User: A tyrosine sits in a loop between the helices of this site, right beside an arginine. The target is NADH-quinone oxidoreductase subunit E from Bacillota, and the binder is a 65-residue helical minibinder.

Target sequence: MDEQPAGALWVAERKSEVDAILSRYPQKRSAVLPLLHLAQEARGYLAPEDMRVVGELLEMTPSEVSGIASFYALLHHRPKGRYTITLCQNLSCVLAGAEGLSQHLQQRLGIKPGETTPDGLFTLEETHECLASCDGAPALQVNLAYYGRMTAEKVDRLLDELKAAATNGHSEEGGDQRGL

Starting binder: SKEEEYDFLVIQSKMYMAIEDDPNADIDAERQKALQEIDNSDFSPVLKREYKRMINRMAEILKAQ

Backbone model:
Amino acid sequence: MDEQPAGALWVAERKSEVDAILSRYPQKRSAVLPLLHLAQEARGYLAPEDMRVVGELLEMTPSEVSGIASFYALLHHRPKGRYTITLCQNLSCVLAGAEGLSQHLQQRLGIKPGETTPDGLFTLEETHECLASCDGAPALQVNLAYYGRMTAEKVDRLLDELKAAATNGHSEEGGDQRGL
Amino acid sequence: SKEEEYDFLVIQSKMYMAIEDDPNADIDAERQKALQEIDNSDFSPVLKREYKRMINRMAEILKAQ
């Protein structure tokens, strides 16, 4: 196997951050979530090689790391489209119309939750976790950006803006991790 | 700050592993330990409230498993 996993690249590229985490938390296993978030920040999702690398750093098996990672909804385990749209389906959002918005998104994108559009641009996810502390239902996130009080019309405009940004080389690309 | 976020993630990790490593773990006791760690940390009052809410929700999720 001549291609070492991208997990090795983020360890070297972000070595100062990795070292700071490891030195700050002397109980090694307790640093598992910070390291997983750093790996996801670097790759966009957690690949099996990231689980192995985090395990090597913390003296944990890849299975132990993966089990912990699977508990947390904000840690992703699959290649994602350039924009991951996460629609809130908690009780407040359902009461505000999230099911209708989900159907609209599925129709516009031609995919079901958990799927990625054929062009690789959008992944649709749904979560029952609270996306924000306010009553901005129905809410969704695109990567790390929060959008509240969404309607079908606002969704259509947002999708068009993201498509335009993706086809033009001058725009800022999404995908930065900015919060918990 | 990023450092505060990591400090909280470590509190979460410790609670999760204490419960998962011991089939007889007392989830409410581990929850109280995590809540105390948050109180003893230098988080702002707003962050303490948010982090405690997340710990309490985590405890409920773990009880349901």
């Amino acid at each position: 196997m001549d291609e070492q996993p991208a997990g090795a690249l983020w360890v070297a590229e972000r070595k100062s951050e990795v070292d700071a985490i490891l030195s700050r938390y002397p109980q090694k296993r307790s640093a598992v979530l910070p390291l997983l978030h750093l790996a996801q920040e670097a790759r966009g999702y957690l690949a099996p090689e990231d689980m192995r690398v985090v395990g090597e750093l913390l003296e944990m098996t890849p299975s132990e790391v993966s089990g912990i990672a699977s508990f947390y909804a904000l840690l992703h385990h699959r290649p994602k489209g350039r924009y991951t749209i996460t629609l809130c389906q908690n009780l407040s959002c359902v009461l505000a119309g999230a099911e209708g918005l989900s159907q609209h998104l599925q129709q516009r994108l031609g995919i079901k939750p958990g799927e990625t559009t054929p062009d690789g641009l959008f992944t649709l996810e749904e979560t029952h976790e609270c996306l924000a502390s306010c009553d901005g239902a129905p809410a969704l996130q695109v990567n790390l950006a929060y959008y509240g009080r969404m309607t079908a019309e606002k969704v259509d405009r947002l999708l068009d803006e993201l498509k335009a940004a993706a086809t033009n080389g001058h725009s800022e690309e999404g995908g930065d991790q900015r919060g918990l | 700050s990023k450092e505060e976020e990591y400090d909280f993630l470590v509190i979460q990790s410790k609670m999760y592993m204490a419960i998962e490593d011991d089939p007889n773990a007392d989830i409410d006791a581990e929850r109280q330990k995590a809540l105390q760690e948050i109180d003893n940390s230098d988080f702002s009052p707003v962050l303490k409230r948010e982090y405690k809410r997340m710990i309490n929700r985590m405890a409920e999720i773990l009880k349901a498993q």

How does the binder meet that tyrosine?

Expert: All structures and binding outcomes here are computed predictions, with nothing measured in an assay. The binder's first helix lies across the site, touching that tyrosine, the target's Tyr25, while its third helix rests on the target's Phe71. Each candidate adds mutations to the running best and is compared with it.

User: Any binding penalty from Y6W/M17F?

Expert: None; the prediction is a bonus, making this the running best. In the first helix, Trp6 keeps tyrosine's contacts with the target's Ile21, Tyr25 and Pro34 and adds Ala20. Phe17 keeps methionine's contacts with the target's Arg29 and Ile68 and adds Val32 and Met60. Both larger side chains plausibly cover more nonpolar surface, though their contributions can't be separated.

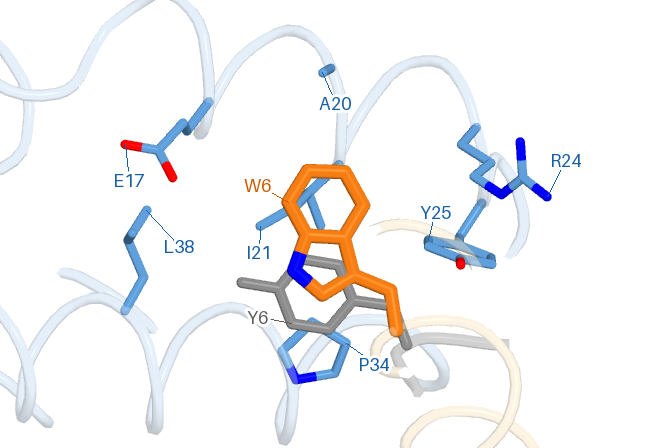
Y6W near the target's Ala20, Ile21, Tyr25 and Pro34, with the old side chain gray, the new one orange and target residues blue. The close-ups each come from a single predicted structure, whose polar contacts are dashed; the text counts only contacts that most of the models share.

User: Would F17L/L62N be a stronger or a weaker candidate?

Expert: Much weaker, the prediction suggests, with no reliable bound position. Leucine is smaller than the ring that spans four target residues, and asparagine puts a polar amide where the third helix's Leu62 lies against the target's Phe71. Either could be costly.

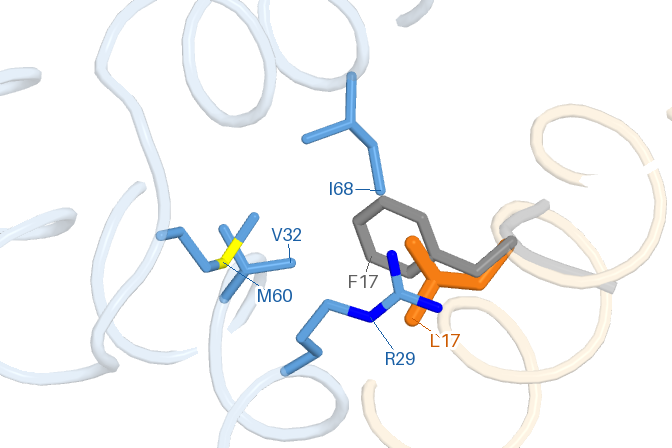
F17L, overlaid on the earlier pose, with the target's Arg29, Val32, Met60 and Ile68.

User: Does F8H/L62A impair binding?

Expert: Yes, predicted binding is severely impaired, and the binder's placement becomes uncertain. Alanine probably falls short of the target's Phe71. The binder's Phe8 has no consistent target contact, so the interface doesn't reveal what histidine does there.

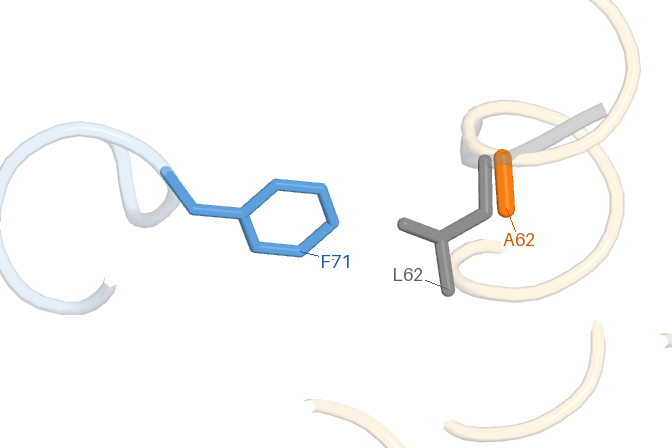
L62A, overlaid on the earlier pose, beside the target's Phe71.

User: With E3G/K14R, does the binder become less sticky?

Expert: Yes, far less sticky in the model, which finds no convincing complex. Glycine removes the side chain resting on the target's Arg24 and may loosen the first helix. Arginine keeps the charge of the binder's Lys14 but brings a broader tip to the target's Ser30.

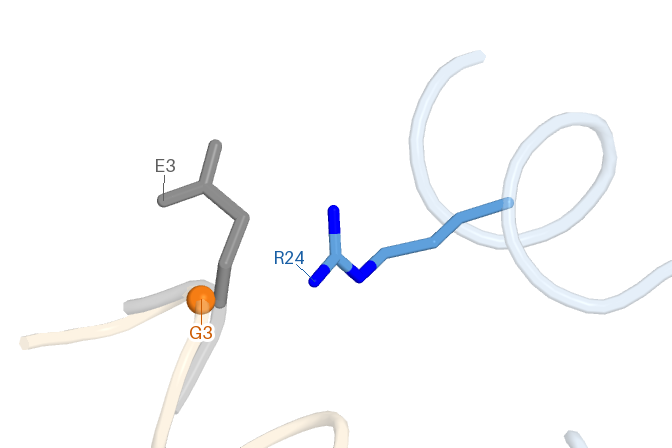
E3G, overlaid on the earlier pose, beside the target's Arg24.

User: Is K2Y/E3F/D7E/L9T an upgrade or a downgrade?

Expert: A steep predicted downgrade, without a dependable pose. Tyrosine cannot keep Lys2's salt bridge to the target's Glu41, and phenylalanine removes an acid beside the target's Arg24. Glutamate lengthens Asp7, which bridges to that arginine and hydrogen-bonds to the target's Tyr25. Threonine offers less nonpolar surface than Leu9 to the target's Leu33, Pro34 and His37. No single culprit stands out.

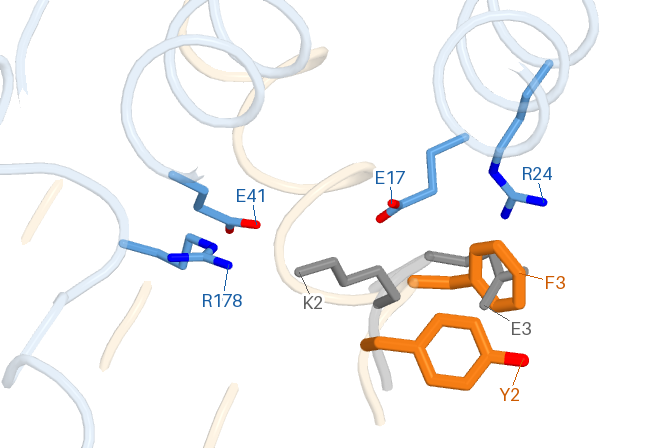
K2Y and E3F, overlaid on the earlier pose, with the target's Glu17, Arg24 and Glu41.

User: Does E3G/W6V carry a binding penalty?

Expert: Yes, a heavy one is predicted, with the docking left unresolved. Valine probably cannot span the target's Ala20, Ile21, Tyr25 and Pro34 as tryptophan does. Both valine and glycine also form helices less readily than the residues they replace.

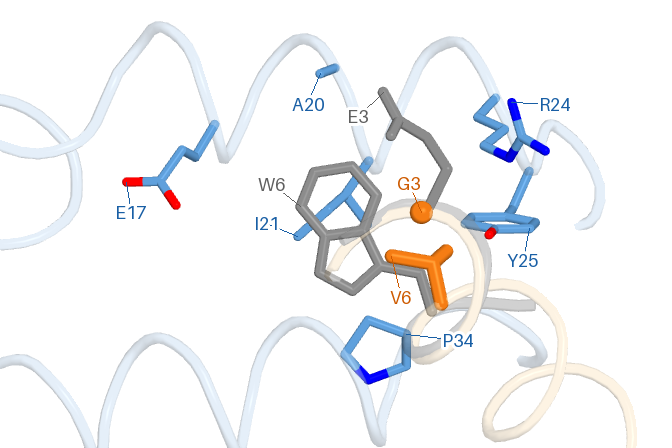
W6V and E3G, overlaid on the earlier pose, with the target's Ala20, Ile21, Arg24, Tyr25 and Pro34.

User: Does D7E/V10L make a stronger candidate or a weaker one?

Expert: A far weaker one, by prediction, with no trustworthy binding mode. Each mutation adds just one carbon. That may displace the acid from the target's Arg24 and Tyr25, or crowd the space Val10 occupies against the target's Tyr25, Ser30 and Pro34.

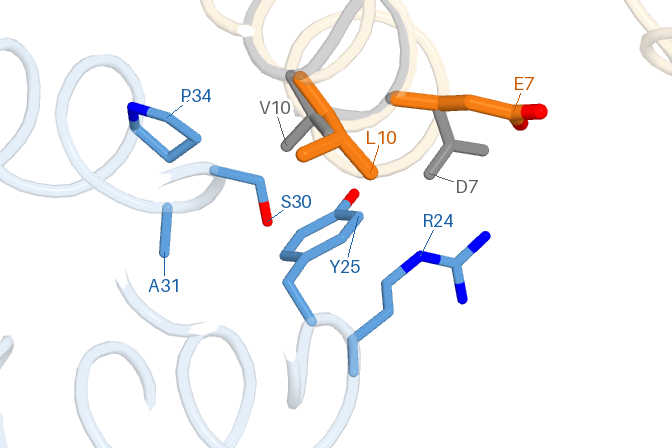
V10L and D7E, overlaid on the earlier pose, with the target's Arg24, Tyr25, Ser30 and Pro34.

User: Is binding impaired by V10L/L62T?

Expert: Yes, sharply in the model, and the binder finds no clear seat. Leucine may again be too bulky at binder position 10, but threonine also gives the target's Phe71 a shorter, more polar partner, so neither effect is isolated.

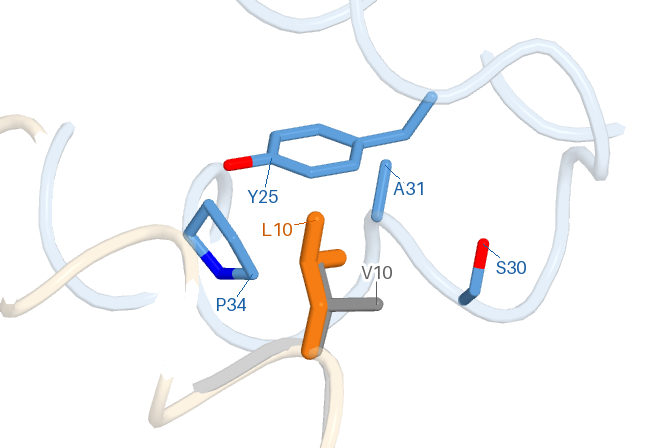
V10L, overlaid on the earlier pose, with the target's Tyr25, Ser30, Ala31 and Pro34.

User: Does L9M/V10A leave the binder less sticky?

Expert: No, it is predicted to be stickier and becomes the running best. Met9 touches the same target residues as leucine: Leu33, Pro34 and His37. Ala10 keeps the target's Tyr25 and Ser30 but gives up Pro34, while the binder's Trp6 trades packing against Tyr25 for a backbone hydrogen bond with it. Contacts alone don't explain the gain; perhaps flexible methionine and small, helix-friendly alanine let the helix settle better.

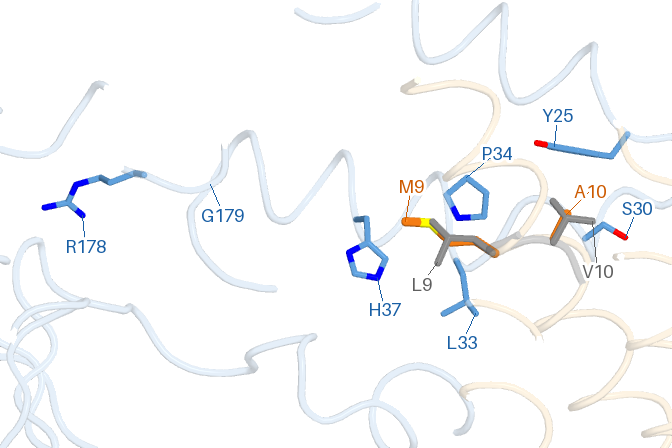
L9M and V10A with the target's Tyr25, Ser30, Leu33, Pro34 and His37.

User: Upgrade or downgrade for E3Q/W6V?

Expert: A large computed downgrade, leaving the pose in doubt. Glutamine preserves glutamate's size but removes its charge near the target's Arg24. With that mild a partner, suspicion falls on valine, which gives up the broad ring against the target's Ala20, Ile21 and Pro34, though it never appears alone.

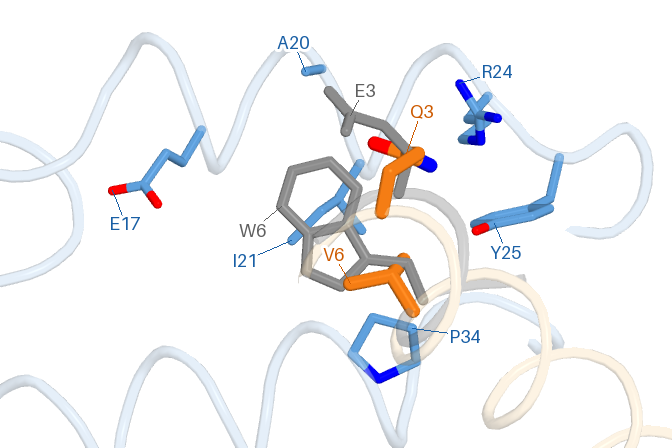
W6V and E3Q, overlaid on the earlier pose, with the target's Ala20, Ile21, Arg24 and Pro34.

User: Is there a binding cost to E3K/D7L?

Expert: Yes, a large predicted cost, and no credible complex emerges. Two acids beside the target's Arg24 become a like charge and a hydrocarbon. Leucine's side chain can supply neither Asp7's salt bridge nor its hydrogen bonding to the target's Tyr25.

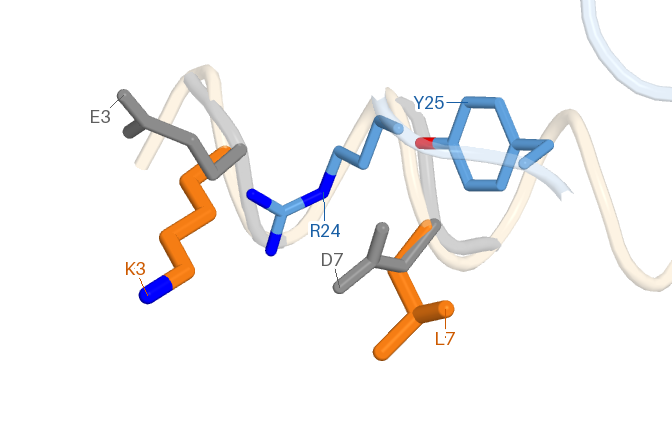
D7L and E3K, overlaid on the earlier pose, with the target's Arg24 and Tyr25.

User: Would W6Y/D7E/M9R/Y16K bind more strongly or more weakly?

Expert: Far more weakly, the model suggests, with no settled placement. Binder position 6 reverts to its smaller ring, and the acid at 7 lengthens. Arginine brings charge to the target's Leu33 and Pro34. Lysine replaces the first helix's Tyr16, which lies on the target's Ile68 and Phe71 and hydrogen-bonds to Gly67's backbone. Burying two charges is a plausible cost.

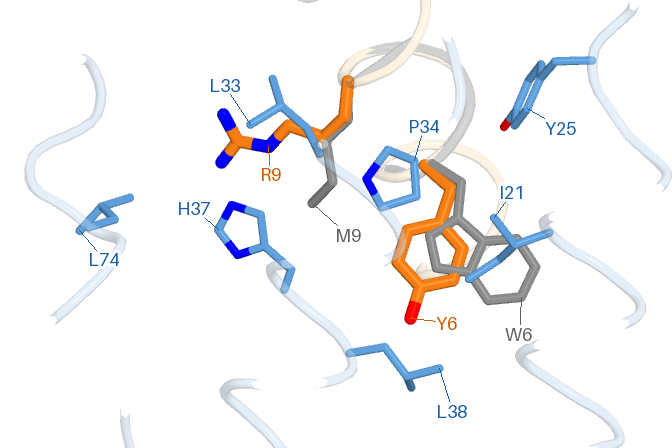
W6Y and M9R, overlaid on the earlier pose, with the target's Ile21, Tyr25, Leu33, Pro34 and His37.

User: Does D7R/F17K harm binding?

Expert: Yes, predicted binding suffers badly, and the arrangement is unclear. Each new positive charge would face a target arginine, Arg24 for binder position 7 and Arg29 for 17, so repulsion is likely. Lysine is also a poor substitute for a ring on the target's Val32, Met60 and Ile68.

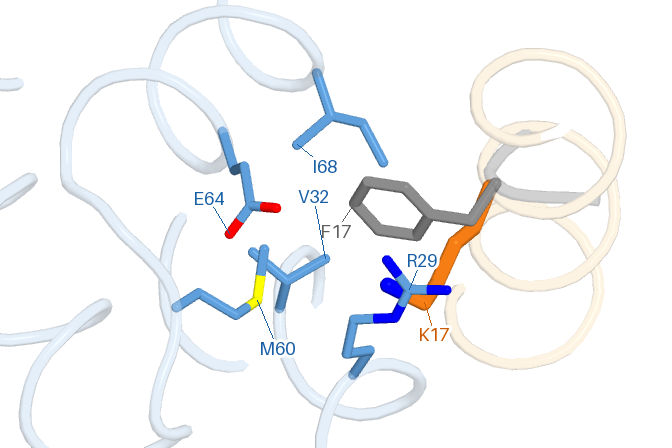
F17K, overlaid on the earlier pose, with the target's Arg29, Val32, Met60 and Ile68.

User: With K2R/D21E/M58E/I61E, does the binder lose stickiness?

Expert: No, it gains stickiness in the prediction and takes over as the running best. Arg2 keeps lysine's salt bridge to the target's Glu41 and adds one to Glu17, though the target's like-charged Arg14 stays close. Glu21 retains aspartate's bridge to the target's Arg29.

On the third helix, Glu58 and Glu61 still touch the target's Phe71, presumably through their carbon stems, and Glu58 also reaches Tyr72. The binder's Gln12 gains contact with the target's Leu33 and a backbone hydrogen bond with Tyr72. The credit belongs to the set.

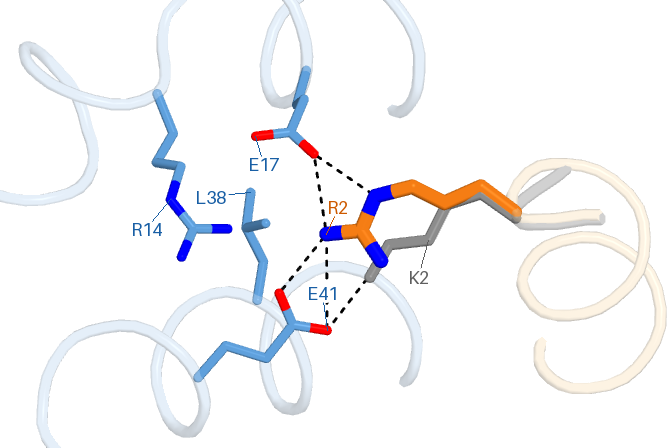
K2R with the target's Arg14, Glu17, Leu38 and Glu41.

User: For binding, is R2M/E58L an upgrade or a downgrade?

Expert: A large predicted downgrade, although the binder still docks. Met2 loses both salt bridges and only grazes the target's Glu17. Leu58 keeps the target's Phe71 but loses Tyr72, and the binder's Gln12 loses its two new contacts. The binder's Trp6 and Ser13 pick up a few others, apparently too little to compensate. The lost bridges seem the likelier cause, since nonpolar methionine serves at position 58 in earlier running bests.

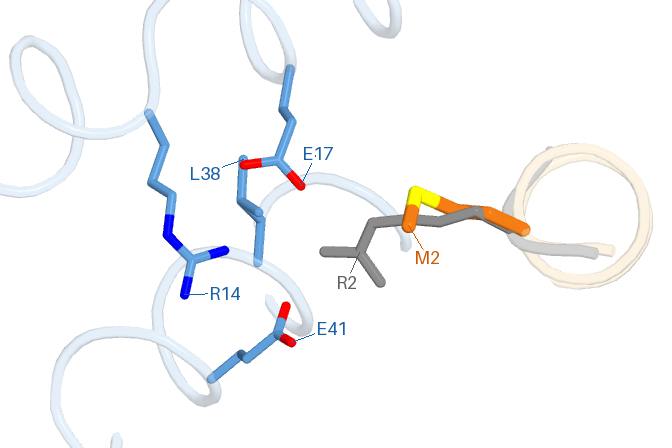
R2M with the target's Arg14, Glu17, Leu38 and Glu41.

User: Which design comes out on top?

Expert: The one carrying K2R/Y6W/L9M/V10A/M17F/D21E/M58E/I61E. It is predicted to bind far better than the start, with a confidently modelled interface.

Its sequence: SREEEWDFMAIQSKMYFAIEEDPNADIDAERQKALQEIDNSDFSPVLKREYKRMINREAEELKAQ

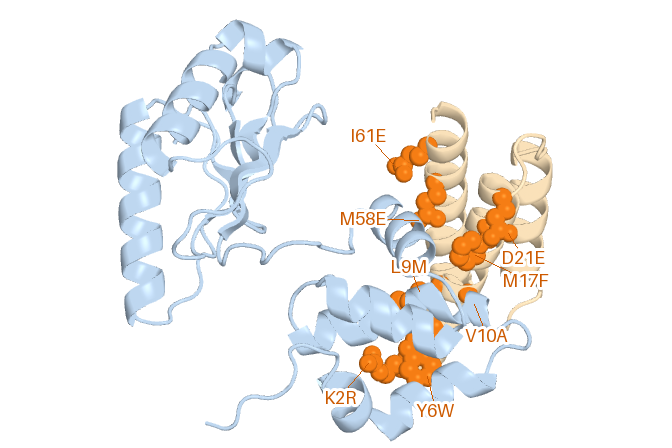
The whole final complex, target pale blue and binder pale orange, with side chains that differ from the start as orange spheres.

User: What does this target want from a binder?

Expert: The predictions favor a first helix with large aromatics: Trp6 on the target's Ile21 and Pro34, Tyr16 on its Ile68 and Phe71, and Phe17 on its Val32, Met60 and Ile68. Between them, they favor nonpolar Met9 and small Ala10.

Around that core, they favor matched charges: Arg2 toward the target's Glu17 and Glu41, Glu3 and the short Asp7 by its Arg24, and an acid at 21 by its Arg29. The third helix keeps Leu62 on the target's Phe71 and accommodates glutamates at 58 and 61.

They disfavor shrinking binder positions 6, 17 or 62, enlarging 10, replacing Glu3 or Asp7, removing the charge at 2, and putting positive charges on the nonpolar patches or beside the target's Arg24 and Arg29. Every candidate changes several residues at once, so each preference remains an inference.